Shaping a minibinder against an AcrR family regulator

This site on an AcrR family transcriptional regulator from Bacteroidota mixes aromatic and aliphatic side chains with many charged ones. A binder must cover the oily surface without stripping polar groups of water and leaving them unpaired. All structures and binding outcomes here come from computed models, not measurements.

Target sequence: MKSSAVKDKVLETATRLFYGQGYNLTGINQVIDEAGVARGSLYYNFESKTDLLLTYLDKCSRFWFEEIDKFLLPIESPREKLLGLFDFEVLFQERLNFGGCPFIKITSEVGSQYESVSAEVKQFKLTFKQYISDLVKDAHIQGFLSDEELTDMIFFLLDGVDVSSTIFSSTEQILKARKIVNKLL

Starting minibinder, 65 residues: DDDDISDKTKKRIKIYRKAQKELKKELEKKLKEDLGVDDESKKEYIFYFFIDNKDKFDELVKKLE

The predicted pose of the binder on its target:
């Protein structure tokens, strides 16, 4: 069996299981069994369960940025793009049946236990915060809050409503956060 | 709130919702026919399904536009 085909099957299965049931509850034996691959073939492609997790997180990161970029691209107004962050969050939560952000979920499961995982989550969040910062700068908001404060607020609200919408199985909290941000723009 | 969203963006949100709903129906059908799994198992598949079918999602969005 080709190595790339094994790698794809393993990653597909891990993506389903890590997101769906959680990382800690997903054993390597379950991934092997459900992917339909030999144990040796899995380890040829992935050095460890942690390596598989890092690959999954990278996949999640690329998907997130690809999808949000595509949604925001046709919005001409930078101010409207800032509000669009919350509109996309509504759509994304509905897409995932309120399953929530994989990076927040993994942080809750393992915390700082794995330095490489913690670094990957940090990098994702810093990249997204910079993405928000760039939108704030382009919007030239004139108000009480500095660009940095507005960026921080939007970043914190997006994390908060991700958790809240998952808890309540509802986009209502995302829309409330959107209204608050709109008043400050 | 509607006053703060352009008509173009409102339309795009509706198109996205429709495309998401259509793709979820495809997943449900595939799980039932191919794996014999119920709706509860669908939650485990949803995220990876959208990742692995992003081109189909994009095509649906374009078709609905």
């Amino acid at each position: 069996m080709k190595s790339s085909a094994v790698k794809d099957k393993v990653l597909e299965t891990a993506t389903r299981l890590f997101y769906g049931q959680g990382y800690n509850l997903t054993g390597i034996n379950q991934v092997i069994d459900e992917a339909g691959v030999a144990r040796g073939s899995l380890y040829y492609n992935f050095e460890s369960k942690t390596d598989l997790l890092l690959t999954y997180l990278d996949k999640c990161s690329r998907f997130w940025f690809e999808e949000i970029d595509k949604f925001l691209l046709p919005i001409e107004s930078p101010r409207e793009k800032l509000l669009g962050l919350f509109d996309f969050e509504v759509l994304f939560q509905e897409r995932l049946n309120f399953g929530g952000c994989p990076f927040i979920k993994i942080t809750s499961e393992v915390g700082s236990q794995y330095e490489s995982v913690s670094a990957e989550v940090k990098q994702f969040k810093l990249t997204f915060k910079q993405y928000i910062s760039d939108l704030v700068k382009d919007a030239h908001i004139q108000g009480f809050l500095s660009d940095e404060e507005l960026t921080d607020m939007i970043f914190f609200l997006l994390d908060g409503v991700d958790v809240s919408s998952t808890i309540f199985s509802s986009t209502e909290q995302i829309l409330k956060a959107r209204k608050i941000v709109n008043k400050l723009l | 709130d509607d006053d703060d969203i352009s008509d173009k963006t409102k339309k795009r949100i509706k198109i996205y919702r429709k495309a998401q709903k259509e793709l979820k129906k495809e997943l449900e059908k595939k799980l039932k026919e191919d794996l014999g799994v119920d709706d509860e198992s669908k939650k485990e598949y949803i995220f990876y399904f959208f990742i692995d079918n992003k081109d189909k999602f994009d095509e649906l969005v374009k078709k609905l536009e």

What follows from Glu44Met and Phe47Leu in the binder's second helix, where Glu44 forms a salt bridge with target Arg16 and Phe47 lies among target Tyr19, Cys60, Phe63, Phe92, Leu96 and Pro102? Predicted affinity increases, and both changes are kept. Met44 stretches along target Arg16, Leu17, Gly20 and Gln21, while Leu47 meets target Thr15, Tyr19, Phe63 and Leu96. The aliphatic pair may fit this surface better, though neither change can be credited alone.

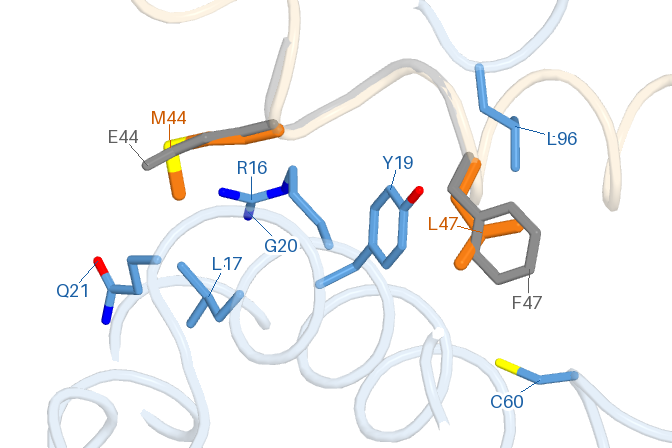
Phe47Leu and Glu44Met near target Arg16, Tyr19 and Leu96, with old side chains gray, new ones orange and target residues blue. Only one of the repeated predictions is pictured each time, with dashes for its possible hydrogen bonds; the description keeps to bonds found in a majority of the models.

In the first helix, Thr9 hydrogen-bonds to target Glu80, and Arg12 to the backbone of target Lys70 and Phe71. How do Thr9Asp and Arg12Leu fare? The variant is predicted to bind far worse, and cannot be placed reliably on the target. Aspartate may repel Glu80, and leucine's side chain cannot donate hydrogen bonds.

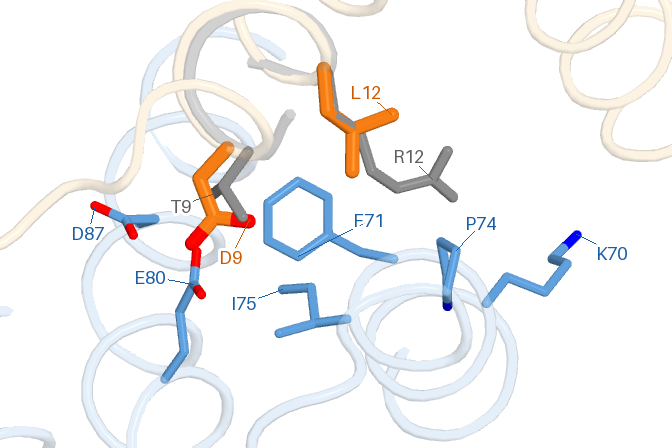
Arg12Leu and Thr9Asp, overlaid on the earlier pose, near target Lys70, Phe71 and Glu80.

Binder Lys8 grazes target Pro74, Ile13 rests on target Phe71, Asp87 and Leu91, and Leu47 sits by target Tyr19 and Phe63. What do Lys8Val, Ile13Val and Leu47Ala do? They are predicted to be deleterious. Val8 settles against Pro74, but Val13 loses Asp87, Ala47 loses target Thr15 and Phe63, and some hydrogen bonds to target Glu80 disappear. The smaller side chains probably leave space unfilled.

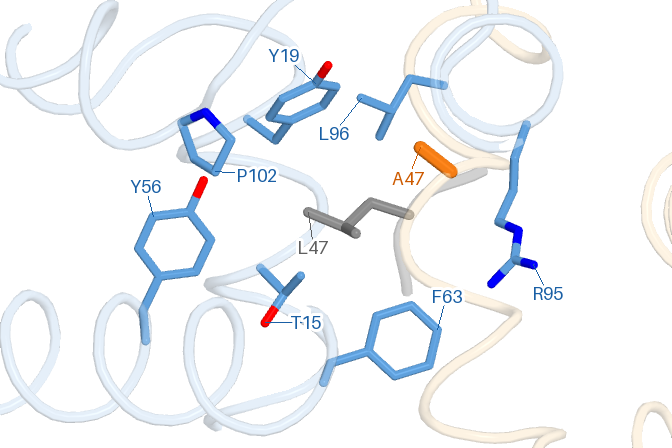
Leu47Ala among target Thr15, Tyr19, Phe63 and Leu96.

In the binder's opening loop, Asp1 has no stable partner and Asp4 hydrogen-bonds to target Asn182. What is the effect of Asp1Ser and Asp4Gly? It is predicted to be neutral, and neither is kept. Gly4 only skims the surface, but the backbones of binder Asp2 and Asp3 bond to target Asn182 and Arg178, perhaps compensating.

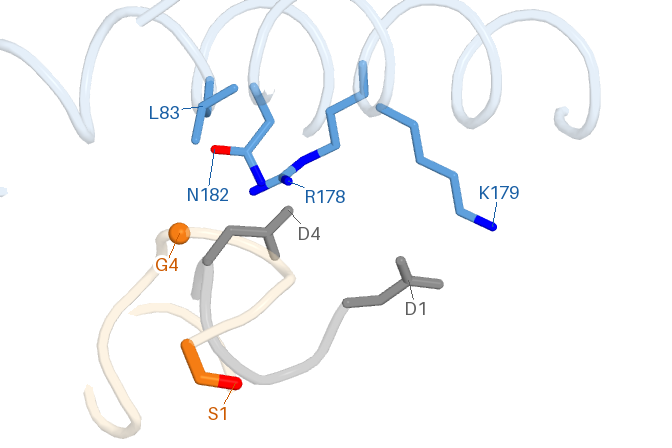
Asp4Gly and Asp1Ser near target Arg178, Lys179 and Asn182.

How does the design respond to Thr9Gly and Phe57Leu, given that Thr9 bonds to target Glu80 and Phe57, in the second helix, lies against target Arg95? Predicted affinity decreases sharply. Both position 9 and binder Ser6 lose their bonds to Glu80, and Leu57 hardly reaches Arg95. Either loss could matter, and glycine may also loosen the helix.

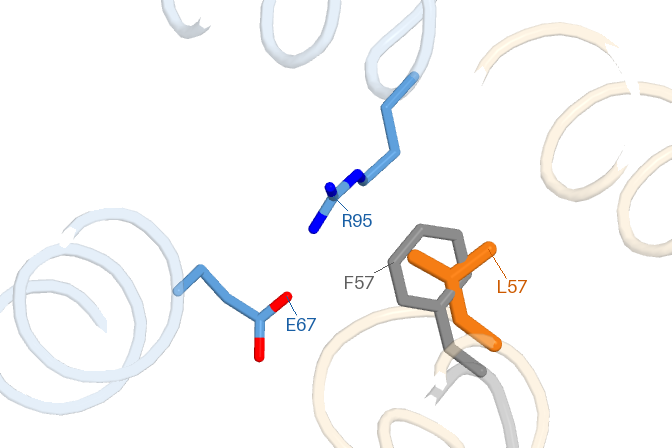
Phe57Leu beside target Glu67 and Arg95.

Binder Asp4 bonds to target Asn182, Ser6 bonds to target Glu80, and Ile13 covers target Phe71 and Leu91. What comes of Asp4Tyr, Ser6His and Ile13Thr? This is expected to be a much weaker binder, with no dependable pose. Histidine may be too bulky to replace serine, and threonine brings a hydroxyl to a largely oily patch.

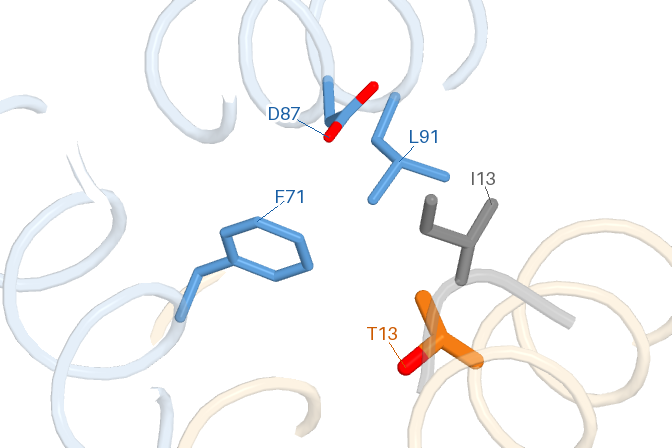
Ile13Thr, overlaid on the earlier pose, near target Phe71, Asp87 and Leu91.

What about Arg12Lys, Ile13Thr and Tyr45Phe, where Arg12 and Ile13 both touch target Phe71 and second-helix Tyr45 leans on target Arg16? The variant is far inferior by the score, and its placement is uncertain. Lysine keeps the charge but may not reproduce arginine's bonds to the target backbone. Ile13Thr, shared with the previous round, is also a suspect.

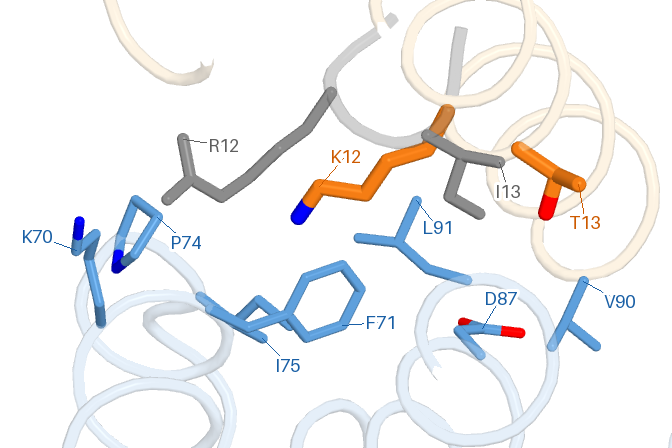
Arg12Lys and Ile13Thr near target Lys70, Phe71 and Leu91.

Binder Lys24, in the first helix, bonds to target Asn97 and the backbone of Glu94 and Arg95. What happens when Lys24Asp joins Arg12Leu and Tyr45Phe, at the positions facing target Phe71 and Arg16? The set is predicted to be strongly deleterious. Phe45 still touches Arg16. Leu12 still covers target Phe71 and Pro74 but makes no backbone bonds, and Asp24 has no lasting contact. Lost hydrogen bond donors are the likely cost.

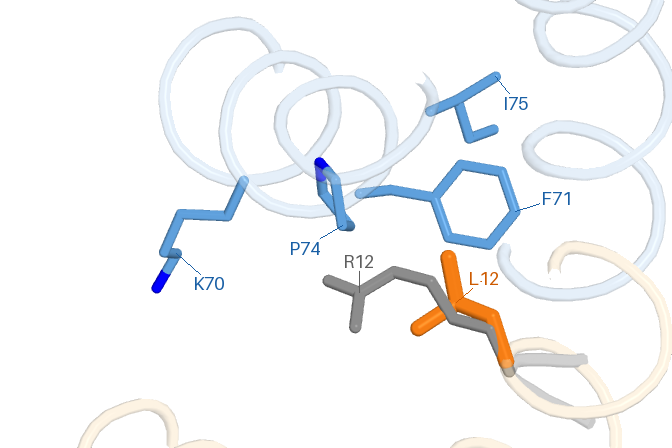
Arg12Leu beside target Lys70, Phe71 and Pro74.

In the second helix, Lys43 has no stable partner, Ile51 touches target Lys59 and Phe63, and Lys54 pairs with target Glu66. How do Lys43Asn, Ile51Met and Lys54Gln compare? The variant is predicted to bind better and becomes the best design so far. Asn43 bonds to target Asn97, Met51 adds target Cys60, and Gln54 lies on Phe63 while bonding to target Glu66 and Glu67. Together these contacts seem to outweigh the lost salt bridge.

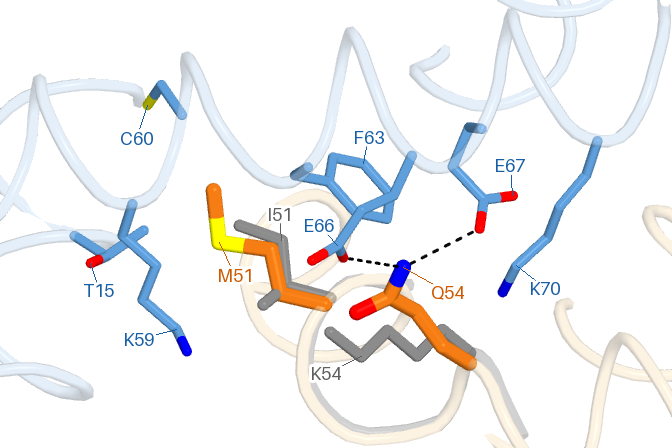
Lys54Gln and Ile51Met near target Cys60, Phe63, Glu66 and Glu67.

Binder Lys24 bonds to the target backbone, Tyr45 touches target Arg16, and Phe50 spans target Phe63 and Arg95. Where do Lys24Glu, Tyr45Ala and Phe50Ser lead? Predicted affinity decreases greatly. Glu24 disengages, Ala45 only brushes Arg16, and Ser50 offers a backbone hydrogen bond to Arg95 in place of the ring's packing. An acid at 24 probably suits backbone carbonyls poorly, and removing the rings may add to the penalty.

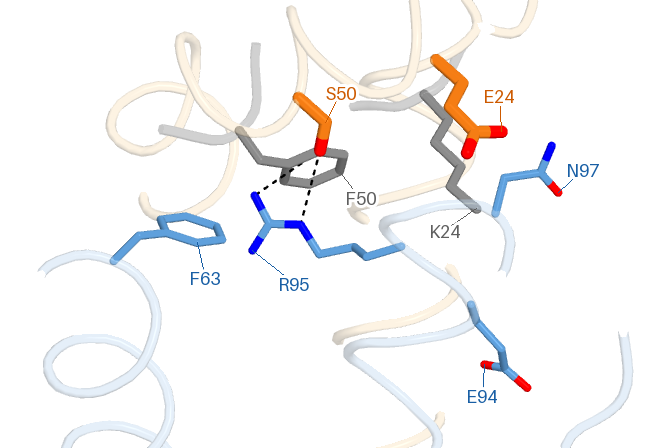
Lys24Glu and Phe50Ser near target Phe63, Glu94, Arg95 and Asn97.

Among the binder's loop residues, Ile5 touches target Arg178 and Asp38 has no steady contact, while second-helix Tyr48 covers target Glu12, Thr15 and Lys59. What results from Ile5Phe, Asp38Pro and Tyr48Pro? Predicted binding is about the same, and they are not adopted. Phe5 adds target Glu80, Leu83 and Asp87, Pro38 stays free, and Pro48 meets target Thr15 and Arg16. Proline often disrupts helices, but may be tolerated this early in one.

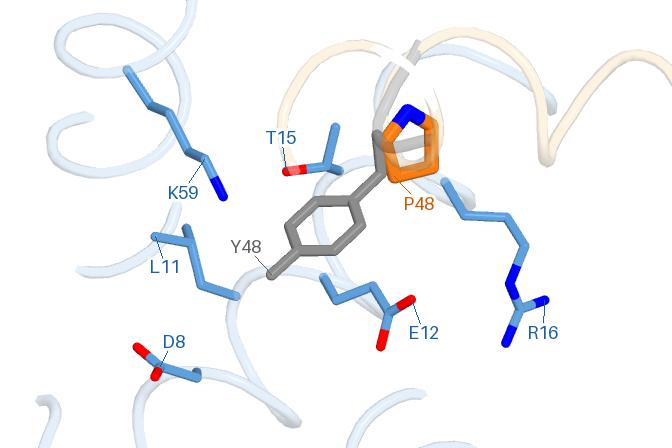
Tyr48Pro near target Glu12, Thr15, Arg16 and Lys59.

What if Ile5Phe, at the contact with target Arg178, comes with Leu64Tyr, at a second-helix position off the interface? The pair is predicted to be neutral and is set aside. Phe5 touches target Glu80 and Arg178, and Tyr64 finds no partner. A ring at 5 apparently adds little.

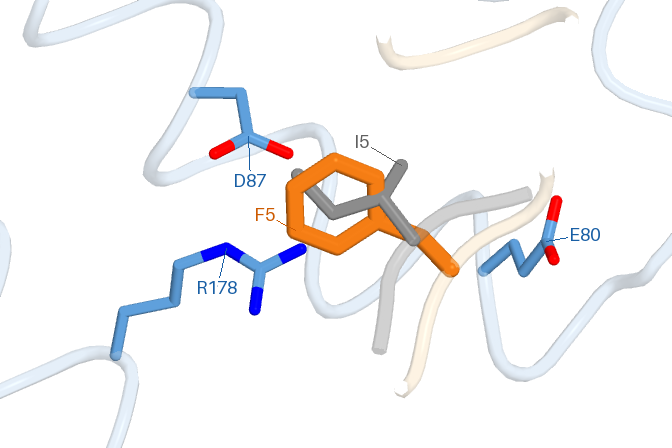
Ile5Phe near target Glu80, Asp87 and Arg178.

And Tyr48Pro with Asp52Lys, replacing the ring over target Glu12, Thr15 and Lys59 and a nearby unpaired acid? Predicted affinity is essentially unchanged, so the best design so far stands. Pro48 again meets target Thr15 and Arg16, and Lys52 forms a salt bridge with Glu12. The bridge may barely repay the cost of shedding water.

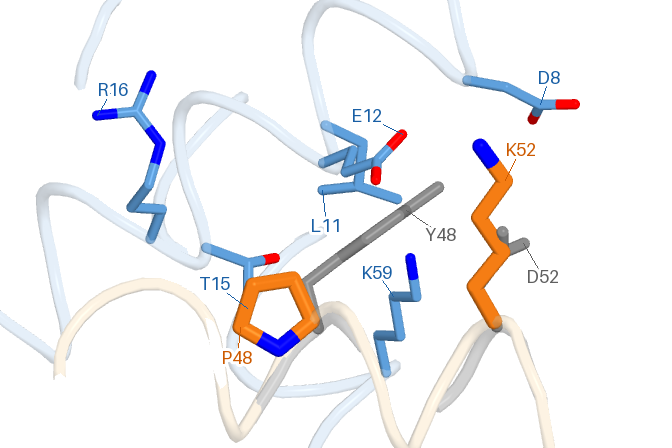
Tyr48Pro and Asp52Lys near target Glu12, Thr15 and Arg16.

In the first helix, Arg17 pairs with target Glu94, and Gln20 bonds to target Arg95 and the backbone of Leu91. What do Arg17Ala and Gln20Ser bring? The variant is expected to be a far weaker binder, and no trustworthy pose emerges. The short replacements probably cannot reach those partners.

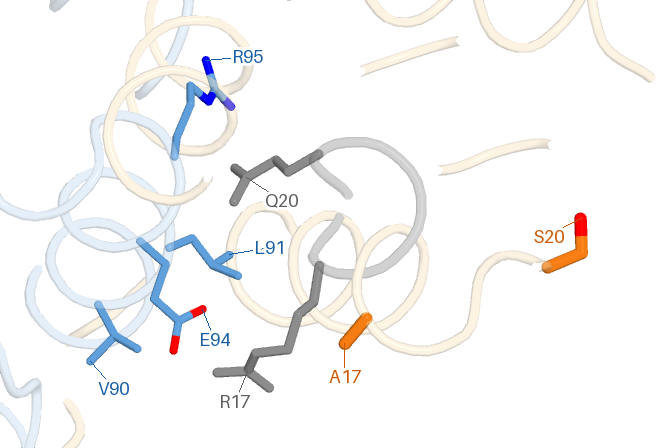
Gln20Ser and Arg17Ala, overlaid on the earlier pose, near target Leu91, Glu94 and Arg95.

Binder Ile5 touches target Arg178, Lys8 skims target Pro74 and Glu76, and Met44 lies along target Arg16, Leu17 and Gly20. How do Ile5Phe, Lys8Glu and Met44Glu perform? They are level by the score and are not kept. Phe5 stays on Arg178, Glu8 grazes Pro74, and Glu44 regains its salt bridge with Arg16. This hints that methionine is not essential, although the accompanying changes cloud the comparison.

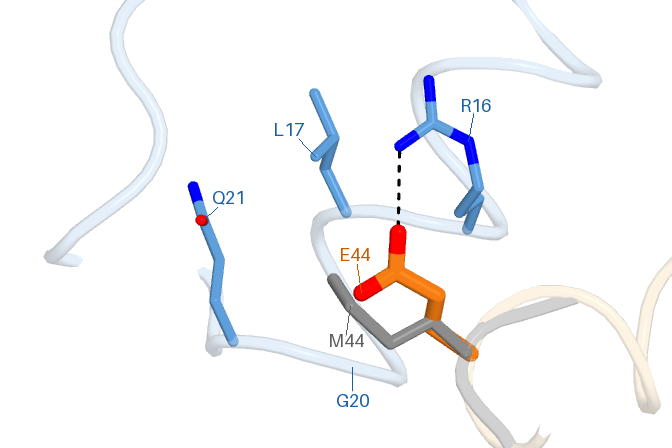
Met44Glu near target Arg16, Leu17 and Gly20.

The best design overall carries Lys43Asn, Glu44Met, Phe47Leu, Ile51Met and Lys54Gln, and is predicted to bind better than the start.

Final sequence: DDDDISDKTKKRIKIYRKAQKELKKELEKKLKEDLGVDDESKNMYILYFFMDNQDKFDELVKKLE

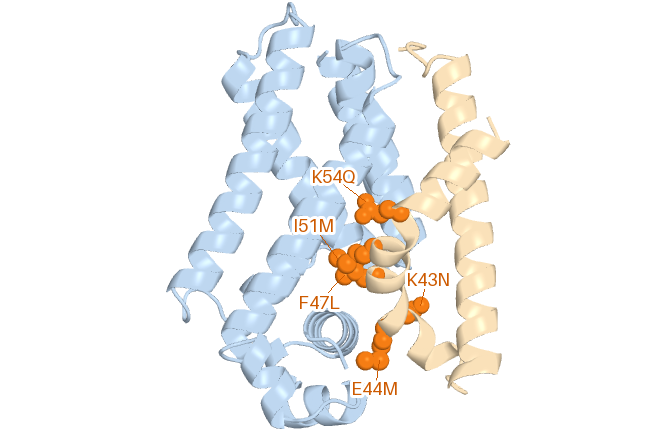
The final complex, with the target pale blue, the binder pale orange and side chains that differ from the start as orange spheres.

Because changes came in groups, preferences at single positions are inferences. In and just before the binder's first helix, the predictions favor small hydroxyls at 6 and 9 for target Glu80, arginine at 12 and lysine at 24 for target backbone carbonyls, and long polar side chains at 17 and 20 for target Glu94 and Arg95. Isoleucine at 13 covers target Phe71 and Leu91.

In the second helix, they favor leucine at 47 and methionine at 51 around target Phe63, aromatic rings at 50 and 57 against target Arg95, and amides at 43 and 54 for target Asn97, Glu66 and Glu67. Binder positions 1, 5, 44, 48 and 52 appear more forgiving. The predictions argue against acids at 9 or 24, losing the first helix's hydrogen bond donors, and trimming the side chains at 13, 47, 50 and 57 below their final size.